# Mutating a nanobody against a DUF7660 domain-containing protein

The target was a DUF7660 domain-containing protein from Bacillales.

Target sequence: MELYGRVENIKSREDLIKFINYFRKDLQSNGAEWKNVTLADYLEAMEAWVTDMDGYYVNNNEIPPKQPSWKIIADILIASSMYE

Starting nanobody, numbered sequentially rather than by an antibody scheme: EVQLVESGGGLVQPGGSLRLSCAASGFSFRLYHMSWVRQAPGKGLEWIGRINTGGSTSYNPSLKSLVTISRDNSKNTLYLQMNSLRAEDTATYYCATQLKYNPRGTFEYWGQGTTVTVSS

The two are predicted to dock like this:
């Protein structure tokens, strides 16, 4: 199962748990491709992405969310690995 | 190290066709929307089109009938098919990347370009 494909299909807490398992493994096997690998860099990216996140949803023809969801948590997690 | 390397450019006669490739490495290709942009001699940049991570495409309306963009995520390669080429299609052609999760929509990485010359 593709990592990013799992994010698109997250609807439940169990889906998020499975995603996090694959996300951890991706760091181990593909960490050289991550932009943010230290905890400090990852959290800095997370803050920046959550600040800007409405743009992501607008760019994908979606309404920016008003409430959190299991999928939004996963979006934040995966975006934080790459956003600068 | 991120690399984007365009290839397939060259000299072609008017009415001809050409397929350009952009080979990508050093980043998670499948997380990036990919675009083609061109610059004719002495002109500004002209956006050709984009293919998102899922394969959906959008094109500059003035070029839509002449170009087709595709990607092969298993080969980390982006393609541009151009048909019925005209002298005004002479330009340097660049691929550019944009993280799917980038809320600003800005291009992050650019290739060095490949030159296409359409001349009779």
């Amino acid at each position: 199962m593709e990592l990013y494909g799992r994010v698109e299909n997250i609807k439940s807490r169990e889906d998020l748990i499975k995603f996090i398992n694959y996300f951890r493994k991706d760091l181990q096997s593909n960490g050289a491709e991550w932009k943010n690998v230290t905890l400090a860099d990852y959290l800095e990216a997370m803050e920046a992405w959550v600040t800007d996140m409405d743009g992501y949803y607008v760019n994908n023809n979606e309404i920016p969310p008003k409430q959190p969801s299991w999928k939004i948590i996963a979006d934040i997690l995966i975006a934080s690995s790459m956003y600068e | 190290e991120v690399q984007l390397v365009e290839s397939g450019g060259g000299l072609v006669q008017p009415g001809g066709s050409l397929r350009l490739s952009c080979a990508a490495s050093g980043f998670s290709f499948r997380l990036y929307h990919m675009s083609w942009v061109r610059q004719a001699p002495g002109k500004g940049l002209e956006w050709i089109g984009r293919i998102n991570t899922g394969g959906s495409t959008s094109y500059n309306p003035s070029l839509k009938s002449l170009v087709t963009i595709s990607r092969d995520n298993s080969k980390n390669t982006l393609y541009l098919q151009m048909n019925s080429l005209r002298a005004e299609d002479t330009a340097t052609y660049y691929c550019a990347t944009q993280l799917k999760y980038n809320p600003r929509g800005t291009f992050e990485y650019w290739g060095q370009g490949t030159t296409v010359t359409v001349s009779s």

Every structure and binding outcome here was computed, and none was measured.

## Arginine for Leu31, tyrosine for Gln98

The binder was given arginine in place of Leu31 and tyrosine in place of Gln98. Its predicted grip was looser than that of the starting design, the initial reference. Leu31, in CDR1, had rested against target Tyr4, while Gln98, in CDR3, had no stable contact. The variant could not be placed reliably, so the cause was unclear.

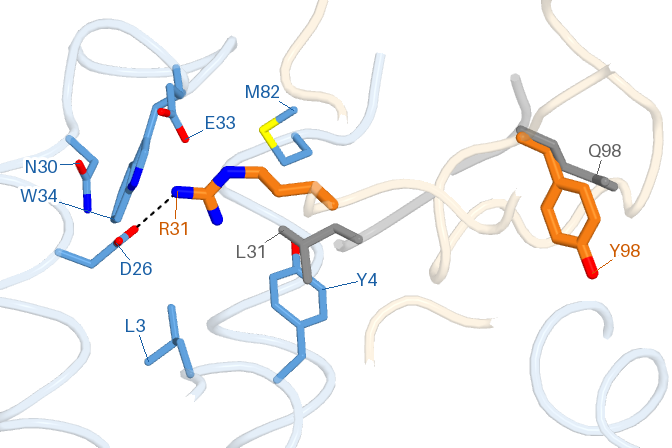
Arginine for Leu31 and tyrosine for Gln98, with old side chains gray, new ones orange and target residues, including Tyr4 and Met82, blue. Only one of the repeated predictions is pictured each time, with dashes for its possible hydrogen bonds; the discussion ignores those that don't recur across predictions.

## Tyrosine for Gln98

With only tyrosine in place of Gln98, the binder was predicted to be far tighter, and it became the reference. Tyr98 merely grazed target Asn59, but the pose shifted. Binder Arg50 and Asn52 gained hydrogen bonds to the Asn59 backbone and binder Tyr101 met target Tyr4, while binder Arg30 lost its packing against target Glu2. The benefit probably came from this repositioning, and Arg31 now looked responsible for the previous loss.

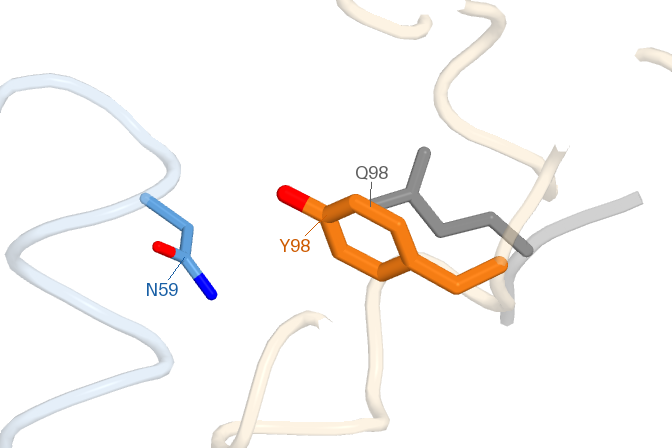
Tyrosine for Gln98, with target Asn59.

## Asparagine for Tyr98

Introducing asparagine in place of Tyr98 was predicted to lower binding. Asn98 found no lasting partner, and the binder shifted toward target Asp26, Glu33 and Met82, giving up the contacts just gained. This suggested that the aromatic ring supported the pose despite touching the target so lightly.

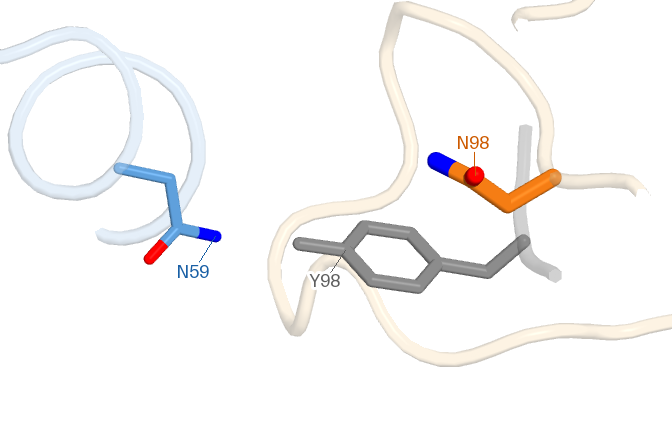
Asparagine for Tyr98, with target Asn59.

## Leucine for Ser58, tryptophan for Tyr101

The mutations were leucine in place of Ser58 and tryptophan in place of Tyr101. The modelled hold was looser. Trp101 kept tyrosine's contacts with target Tyr4, Tyr56, Ile78 and Ala79, and its backbone hydrogen bond to target Trp49. Leu58 lost serine's faint contact with target Asn61, and binder Arg104 lost its hydrogen bond to target Tyr83. Either mutation could have been responsible.

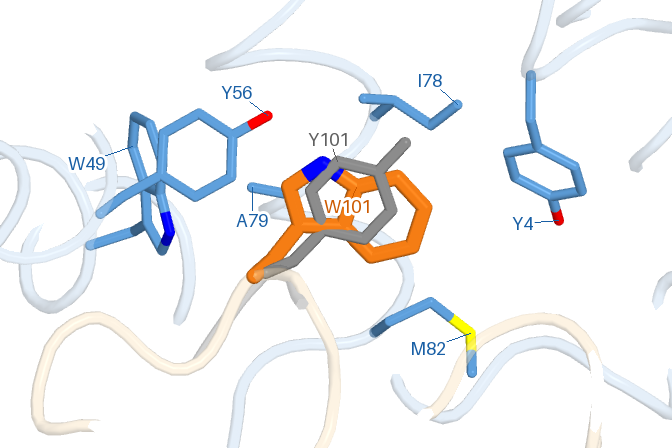
Tryptophan for Tyr101, with target Tyr4, Trp49, Tyr56 and Ile78.

## Phenylalanine for Tyr101, leucine for Pro103

The binder received phenylalanine in place of Tyr101 and leucine in place of Pro103. Its predicted grip loosened greatly. Pro103 had nestled against target Trp49, Asp52, Gly55, Tyr56 and Tyr83, with a backbone hydrogen bond to target Asn59. With both of these well-packed residues replaced, no dependable pose emerged.

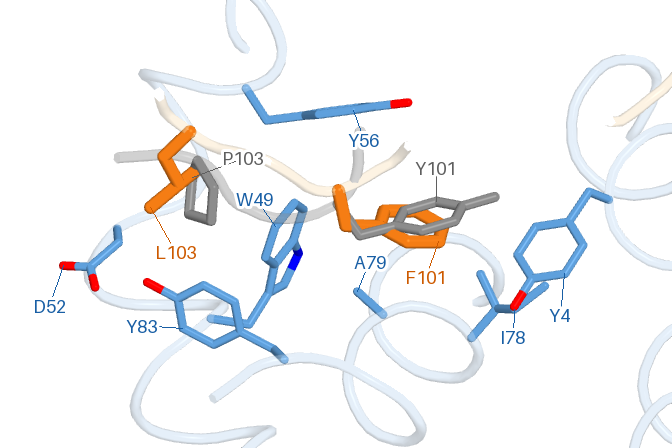
Phenylalanine for Tyr101 and leucine for Pro103, with target Trp49, Tyr56 and Tyr83.

## Leucine for Pro103, tyrosine for Arg104

The variant with leucine in place of Pro103 and tyrosine in place of Arg104 was predicted to be far looser than the reference. Arg104 had formed a salt bridge with target Asp52, which neutral tyrosine cannot make. The pose was again uncertain, casting suspicion on the shared Leu103 without isolating it.

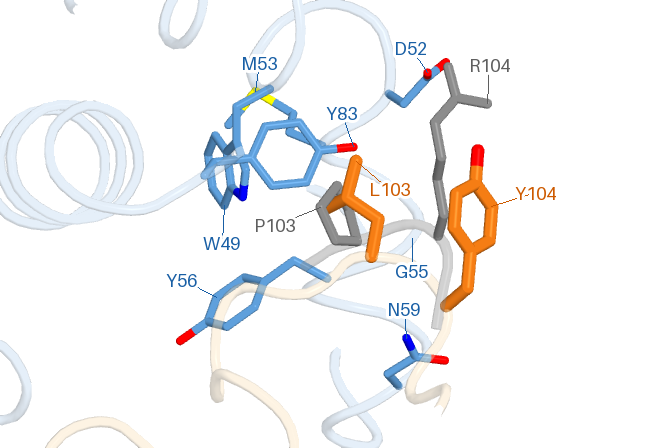
Leucine for Pro103 and tyrosine for Arg104, with target Trp49, Asp52 and Tyr83.

## Tyrosine for Arg30, leucine for Asn102

Introducing tyrosine in place of Arg30 and leucine in place of Asn102 was predicted to lower binding sharply. Tyr30 lost arginine's salt bridge to target Glu2 and its contact with target Tyr4. Asn102 had only brushed target Asn59 and Tyr83, whereas Leu102 lay against target Tyr4, Trp49, Tyr56 and Asp75. The pose shifted and CDR2 lost its hydrogen bonds to Asn59, so the new packing apparently came at too high a price.

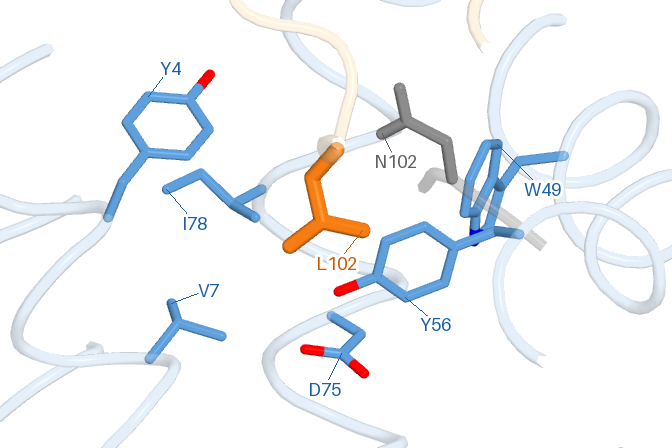
Leucine for Asn102, with target Tyr4, Trp49, Tyr56 and Asp75, and the old binder overlaid on the new pose.

## Asparagine for Tyr101

The mutation was asparagine in place of Tyr101. The computed hold was much looser. No reliable pose was found, but a small polar amide would plausibly cover the nonpolar surface of target Tyr4, Tyr56, Ile78 and Ala79 poorly.

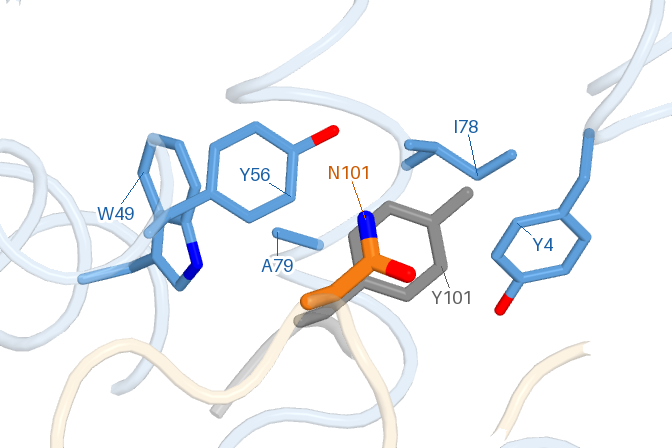
Asparagine for Tyr101, with target Tyr4, Tyr56, Ile78 and Ala79.

## Histidine for Asn52, tyrosine for Arg104

The binder was altered with histidine in place of Asn52 and tyrosine in place of Arg104. Its predicted grip loosened. His52 lost the hydrogen bond to the target's Asn59 backbone and just reached target Asn60. Tyr104 only skimmed target Asp52, Asn59 and Tyr83, and the pose shifted. Both mutations traded specific polar bonds for glancing contacts, so both may have contributed.

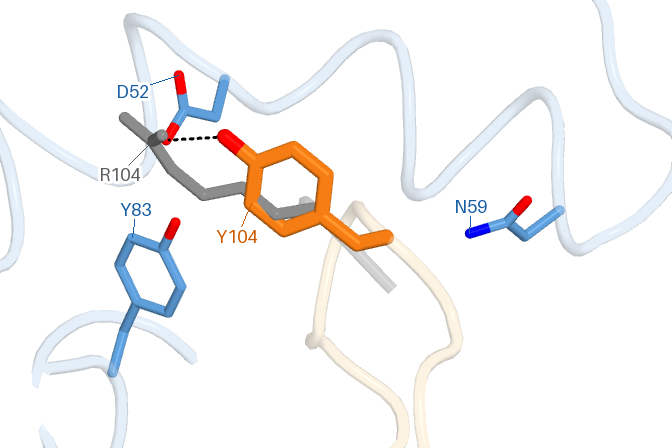
Tyrosine for Arg104, with target Asp52, Asn59 and Tyr83.

## Isoleucine for Asn102

With isoleucine in place of Asn102, the binder was predicted to be far looser than the reference. Its placement was uncertain, and asparagine's faint contacts did not explain so large a loss. Asparagine readily adopts turn conformations that isoleucine resists, so it may have been shaping CDR3.

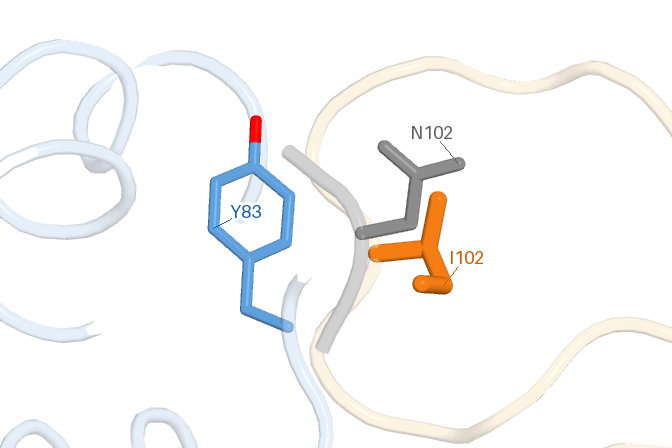
Isoleucine for Asn102, with target Tyr83.

## Methionine for Tyr101

Introducing methionine in place of Tyr101 was predicted to lower binding greatly, and it left no trustworthy pose. Hydrophobicity alone seemed insufficient beside target Tyr4 and Tyr56, perhaps because flexible methionine lacks the broad, rigid face of a ring.

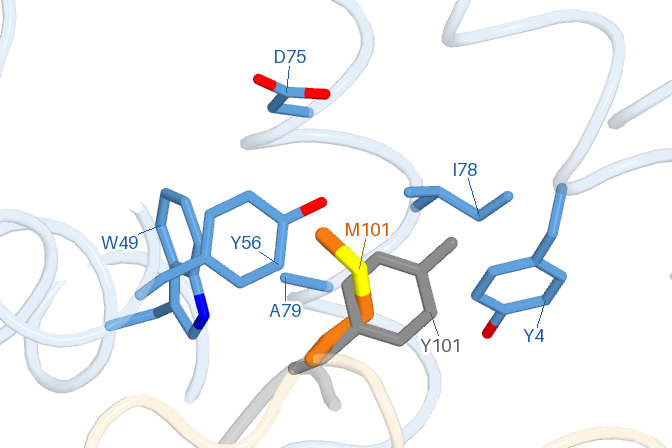
Methionine for Tyr101, with target Tyr4, Trp49, Tyr56 and Ile78.

## Leucine for Lys100, aspartate for Asn102

The mutations were leucine in place of Lys100 and aspartate in place of Asn102. The modelled hold was far looser, and the pose was unresolved. Leucine could not reproduce lysine's salt bridge to target Glu8, and aspartate added negative charge to a loop facing acidic target residues. Their effects could not be separated.

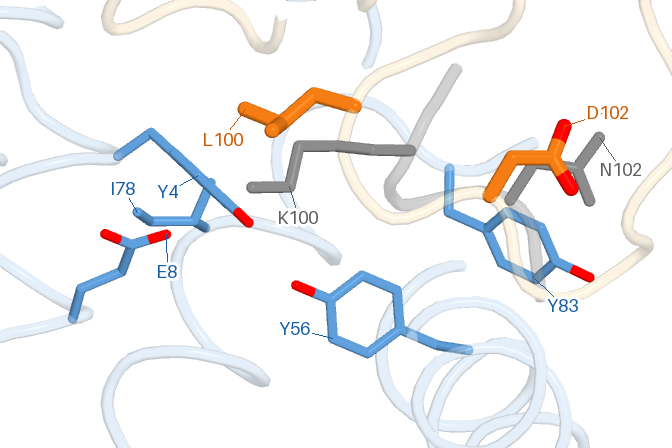
Leucine for Lys100 and aspartate for Asn102, with target Glu8, Tyr56 and Tyr83.

## Lysine for Arg50, serine for Leu99

The binder was given lysine in place of Arg50 and serine in place of Leu99. Its predicted grip tightened, and both joined Tyr98 in the reference. Lys50, in CDR2, preserved the hydrogen bond to the target's Asn59 backbone. Ser99 gave up leucine's contact with target Met82, while neighbouring binder Lys100 settled against target Tyr56. CDR3 may have seated better, though neither mutation could be credited alone.

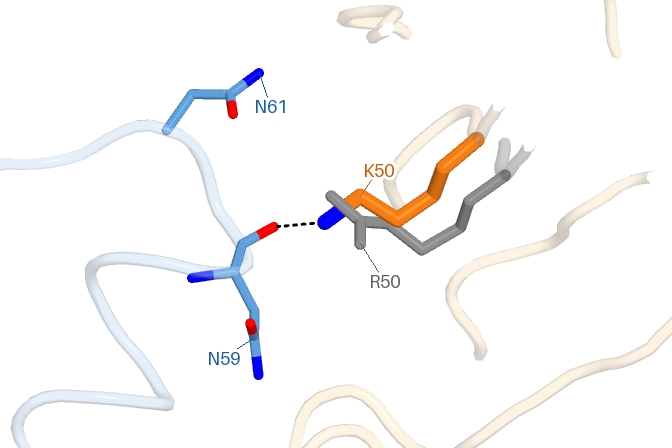
Lysine for Arg50, with target Asn59 and Asn61.

## Threonine for Ser56, asparagine for Ser58

The variant with threonine in place of Ser56 and asparagine in place of Ser58 was predicted to be tighter than the reference, and replaced it. Both CDR2 serines had scarcely reached Asn61, in a target loop. Now Thr56 leaned against it and Asn58 hydrogen-bonded to it, while binder Asn52 gained hydrogen bonds to Asn61 and the target's Asn60 backbone. Together, the slightly larger polar side chains appeared to close a gap.

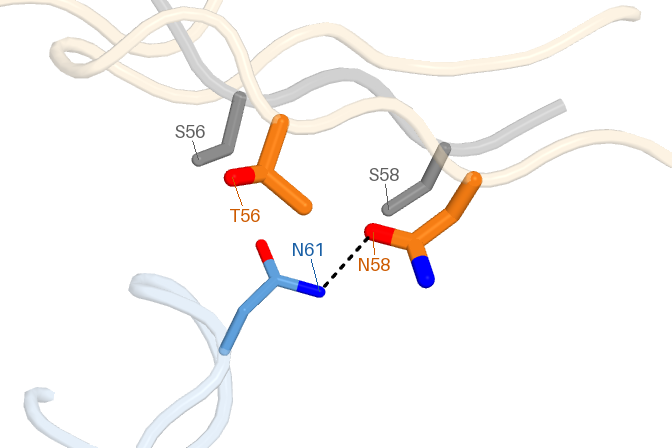
Threonine for Ser56 and asparagine for Ser58, with target Asn61.

## Phenylalanine for Tyr101

Introducing phenylalanine in place of Tyr101 was predicted to leave binding about the same, and the reference kept tyrosine. Phe101 retained the backbone hydrogen bond to target Trp49 and most of the packing, exchanging target Ile78 for Met82. The hydroxyl therefore seemed dispensable, which further implicated Leu103 in their earlier pairing.

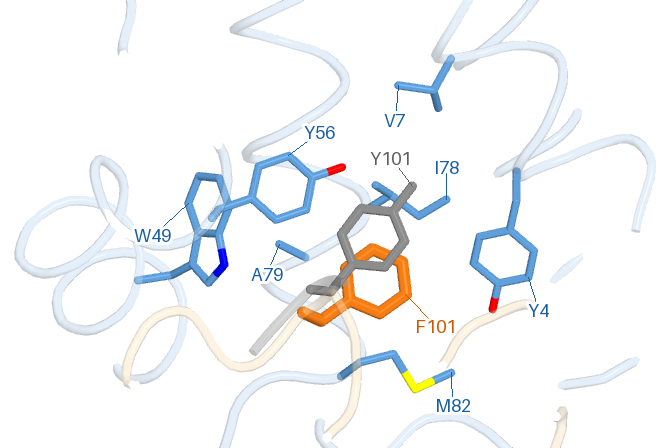
Phenylalanine for Tyr101, with target Tyr4, Trp49, Tyr56 and Met82.

## Leucine for His33

The mutation was leucine in place of His33. The computed hold was much looser. His33, in CDR1, had lain against target Asn59 and Asn60, whereas leucine only grazed Asn59. Binder Tyr98 also lost its packing there, and binder Lys100 moved from target Tyr56 to Tyr4. A flat, polar ring probably suited the target's amides better than a branched hydrocarbon.

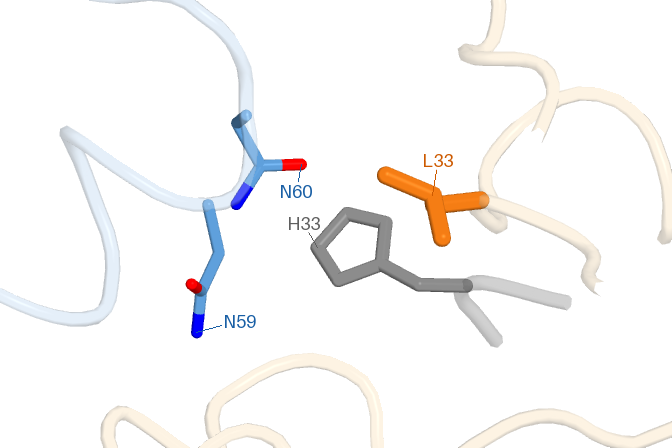
Leucine for His33, with target Asn59 and Asn60.

## Glycine for Lys100

The binder received glycine in place of Lys100. Its predicted grip loosened greatly, and no credible pose remained. Glycine has no side chain to pair with target Glu8 or lie along target Tyr56, and it may also have made CDR3 too flexible.

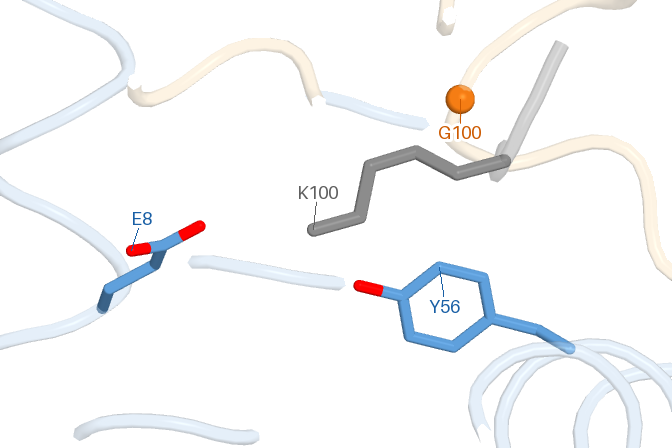
Glycine for Lys100, with target Glu8 and Tyr56.

## Methionine for Tyr101, threonine for Pro103

With methionine in place of Tyr101 and threonine in place of Pro103, the binder was predicted to be far looser than the reference. Met101 lost target Ile78, while Thr103 kept proline's packing partners and hydrogen-bonded to target Tyr83 instead of Asn59. With both gains and losses elsewhere, the contacts did not explain the size of the drop. The missing aromatic face or proline's lost rigidity might have mattered more.

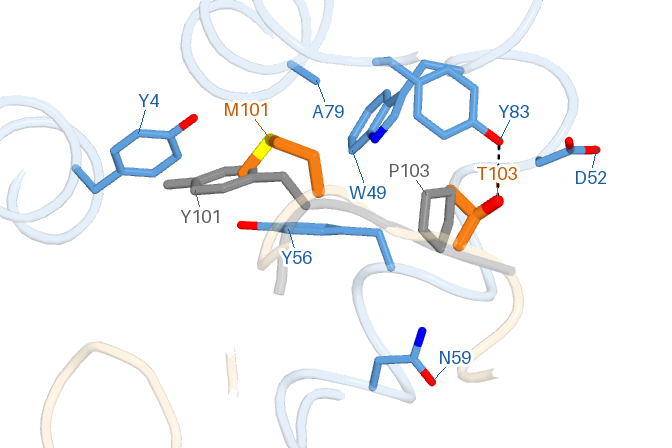
Methionine for Tyr101 and threonine for Pro103, with target Trp49, Tyr56 and Tyr83.

## Tyrosine for Asn58, leucine for Gly105

Introducing tyrosine in place of Asn58 and leucine in place of Gly105 was predicted to lower binding sharply. Tyr58 lost the hydrogen bond to target Asn61. Leu105, in CDR3, pressed against target Asn59, which glycine had only brushed, and in the shifted pose binder His33 and Lys50 lost their contacts with that residue. Added bulk at either position may have displaced the binder.

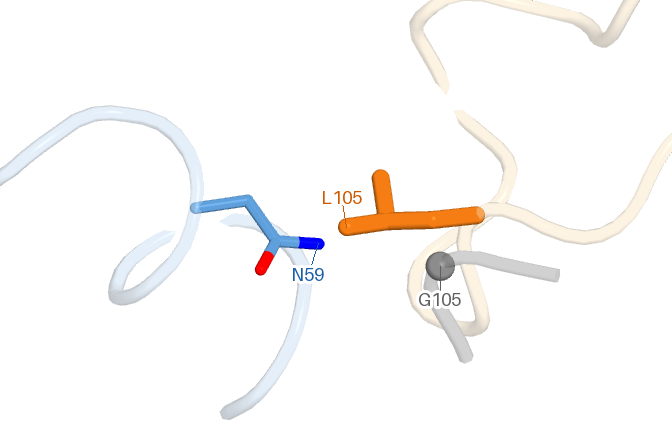
Leucine for Gly105, with target Asn59.

## What this target wants from a binder

The best design carried Lys50, Thr56, Asn58, Tyr98 and Ser99. It had a confidently modelled interface and was predicted to bind far better than the starting nanobody.

Final sequence: EVQLVESGGGLVQPGGSLRLSCAASGFSFRLYHMSWVRQAPGKGLEWIGKINTGGTTNYNPSLKSLVTISRDNSKNTLYLQMNSLRAEDTATYYCATYSKYNPRGTFEYWGQGTTVTVSS

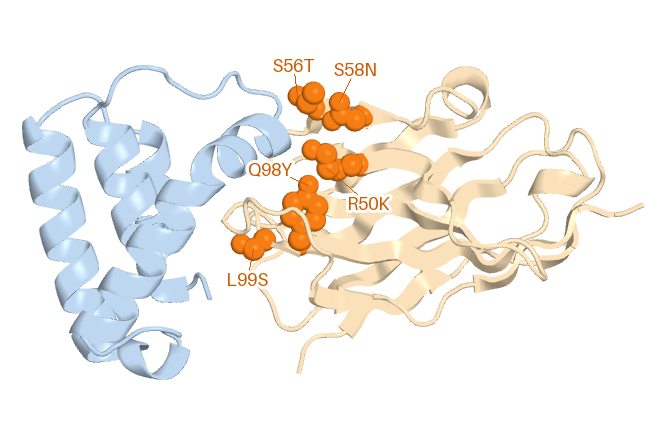
The final complex, with the target pale blue, the binder pale orange and side chains that differ from the start as orange spheres.

The predictions favored a CDR3 fitted closely to the target's helices. Binder position 101 needed an aromatic ring, tyrosine or phenylalanine, against target Tyr4, Tyr56 and Ala79, while binder Pro103 filled the space beside target Trp49, Gly55 and Tyr83. On either side, binder Lys100 and Arg104 supplied positive charges for target Glu8 and Asp52. Binder Tyr98 and Asn102 seemed to support the pose and loop shape. Pro103 and Arg104 were only replaced alongside other mutations, so their individual importance was less certain.

Around target Asn59, Asn60 and Asn61, the predictions favored polar binder residues: His33 and Thr56 for packing, and Lys50, Asn52 and Asn58 for hydrogen bonds.

They disfavored removing the binder's ring at 101 or its lysine at 100, and putting branched hydrocarbons at 33 or 102. Paired mutations also argued against arginine at 31 and extra bulk at 58, 103 or 105. New contacts were no advantage when the pose shifted and CDR2 lost its hydrogen bonds to the target's asparagine stretch.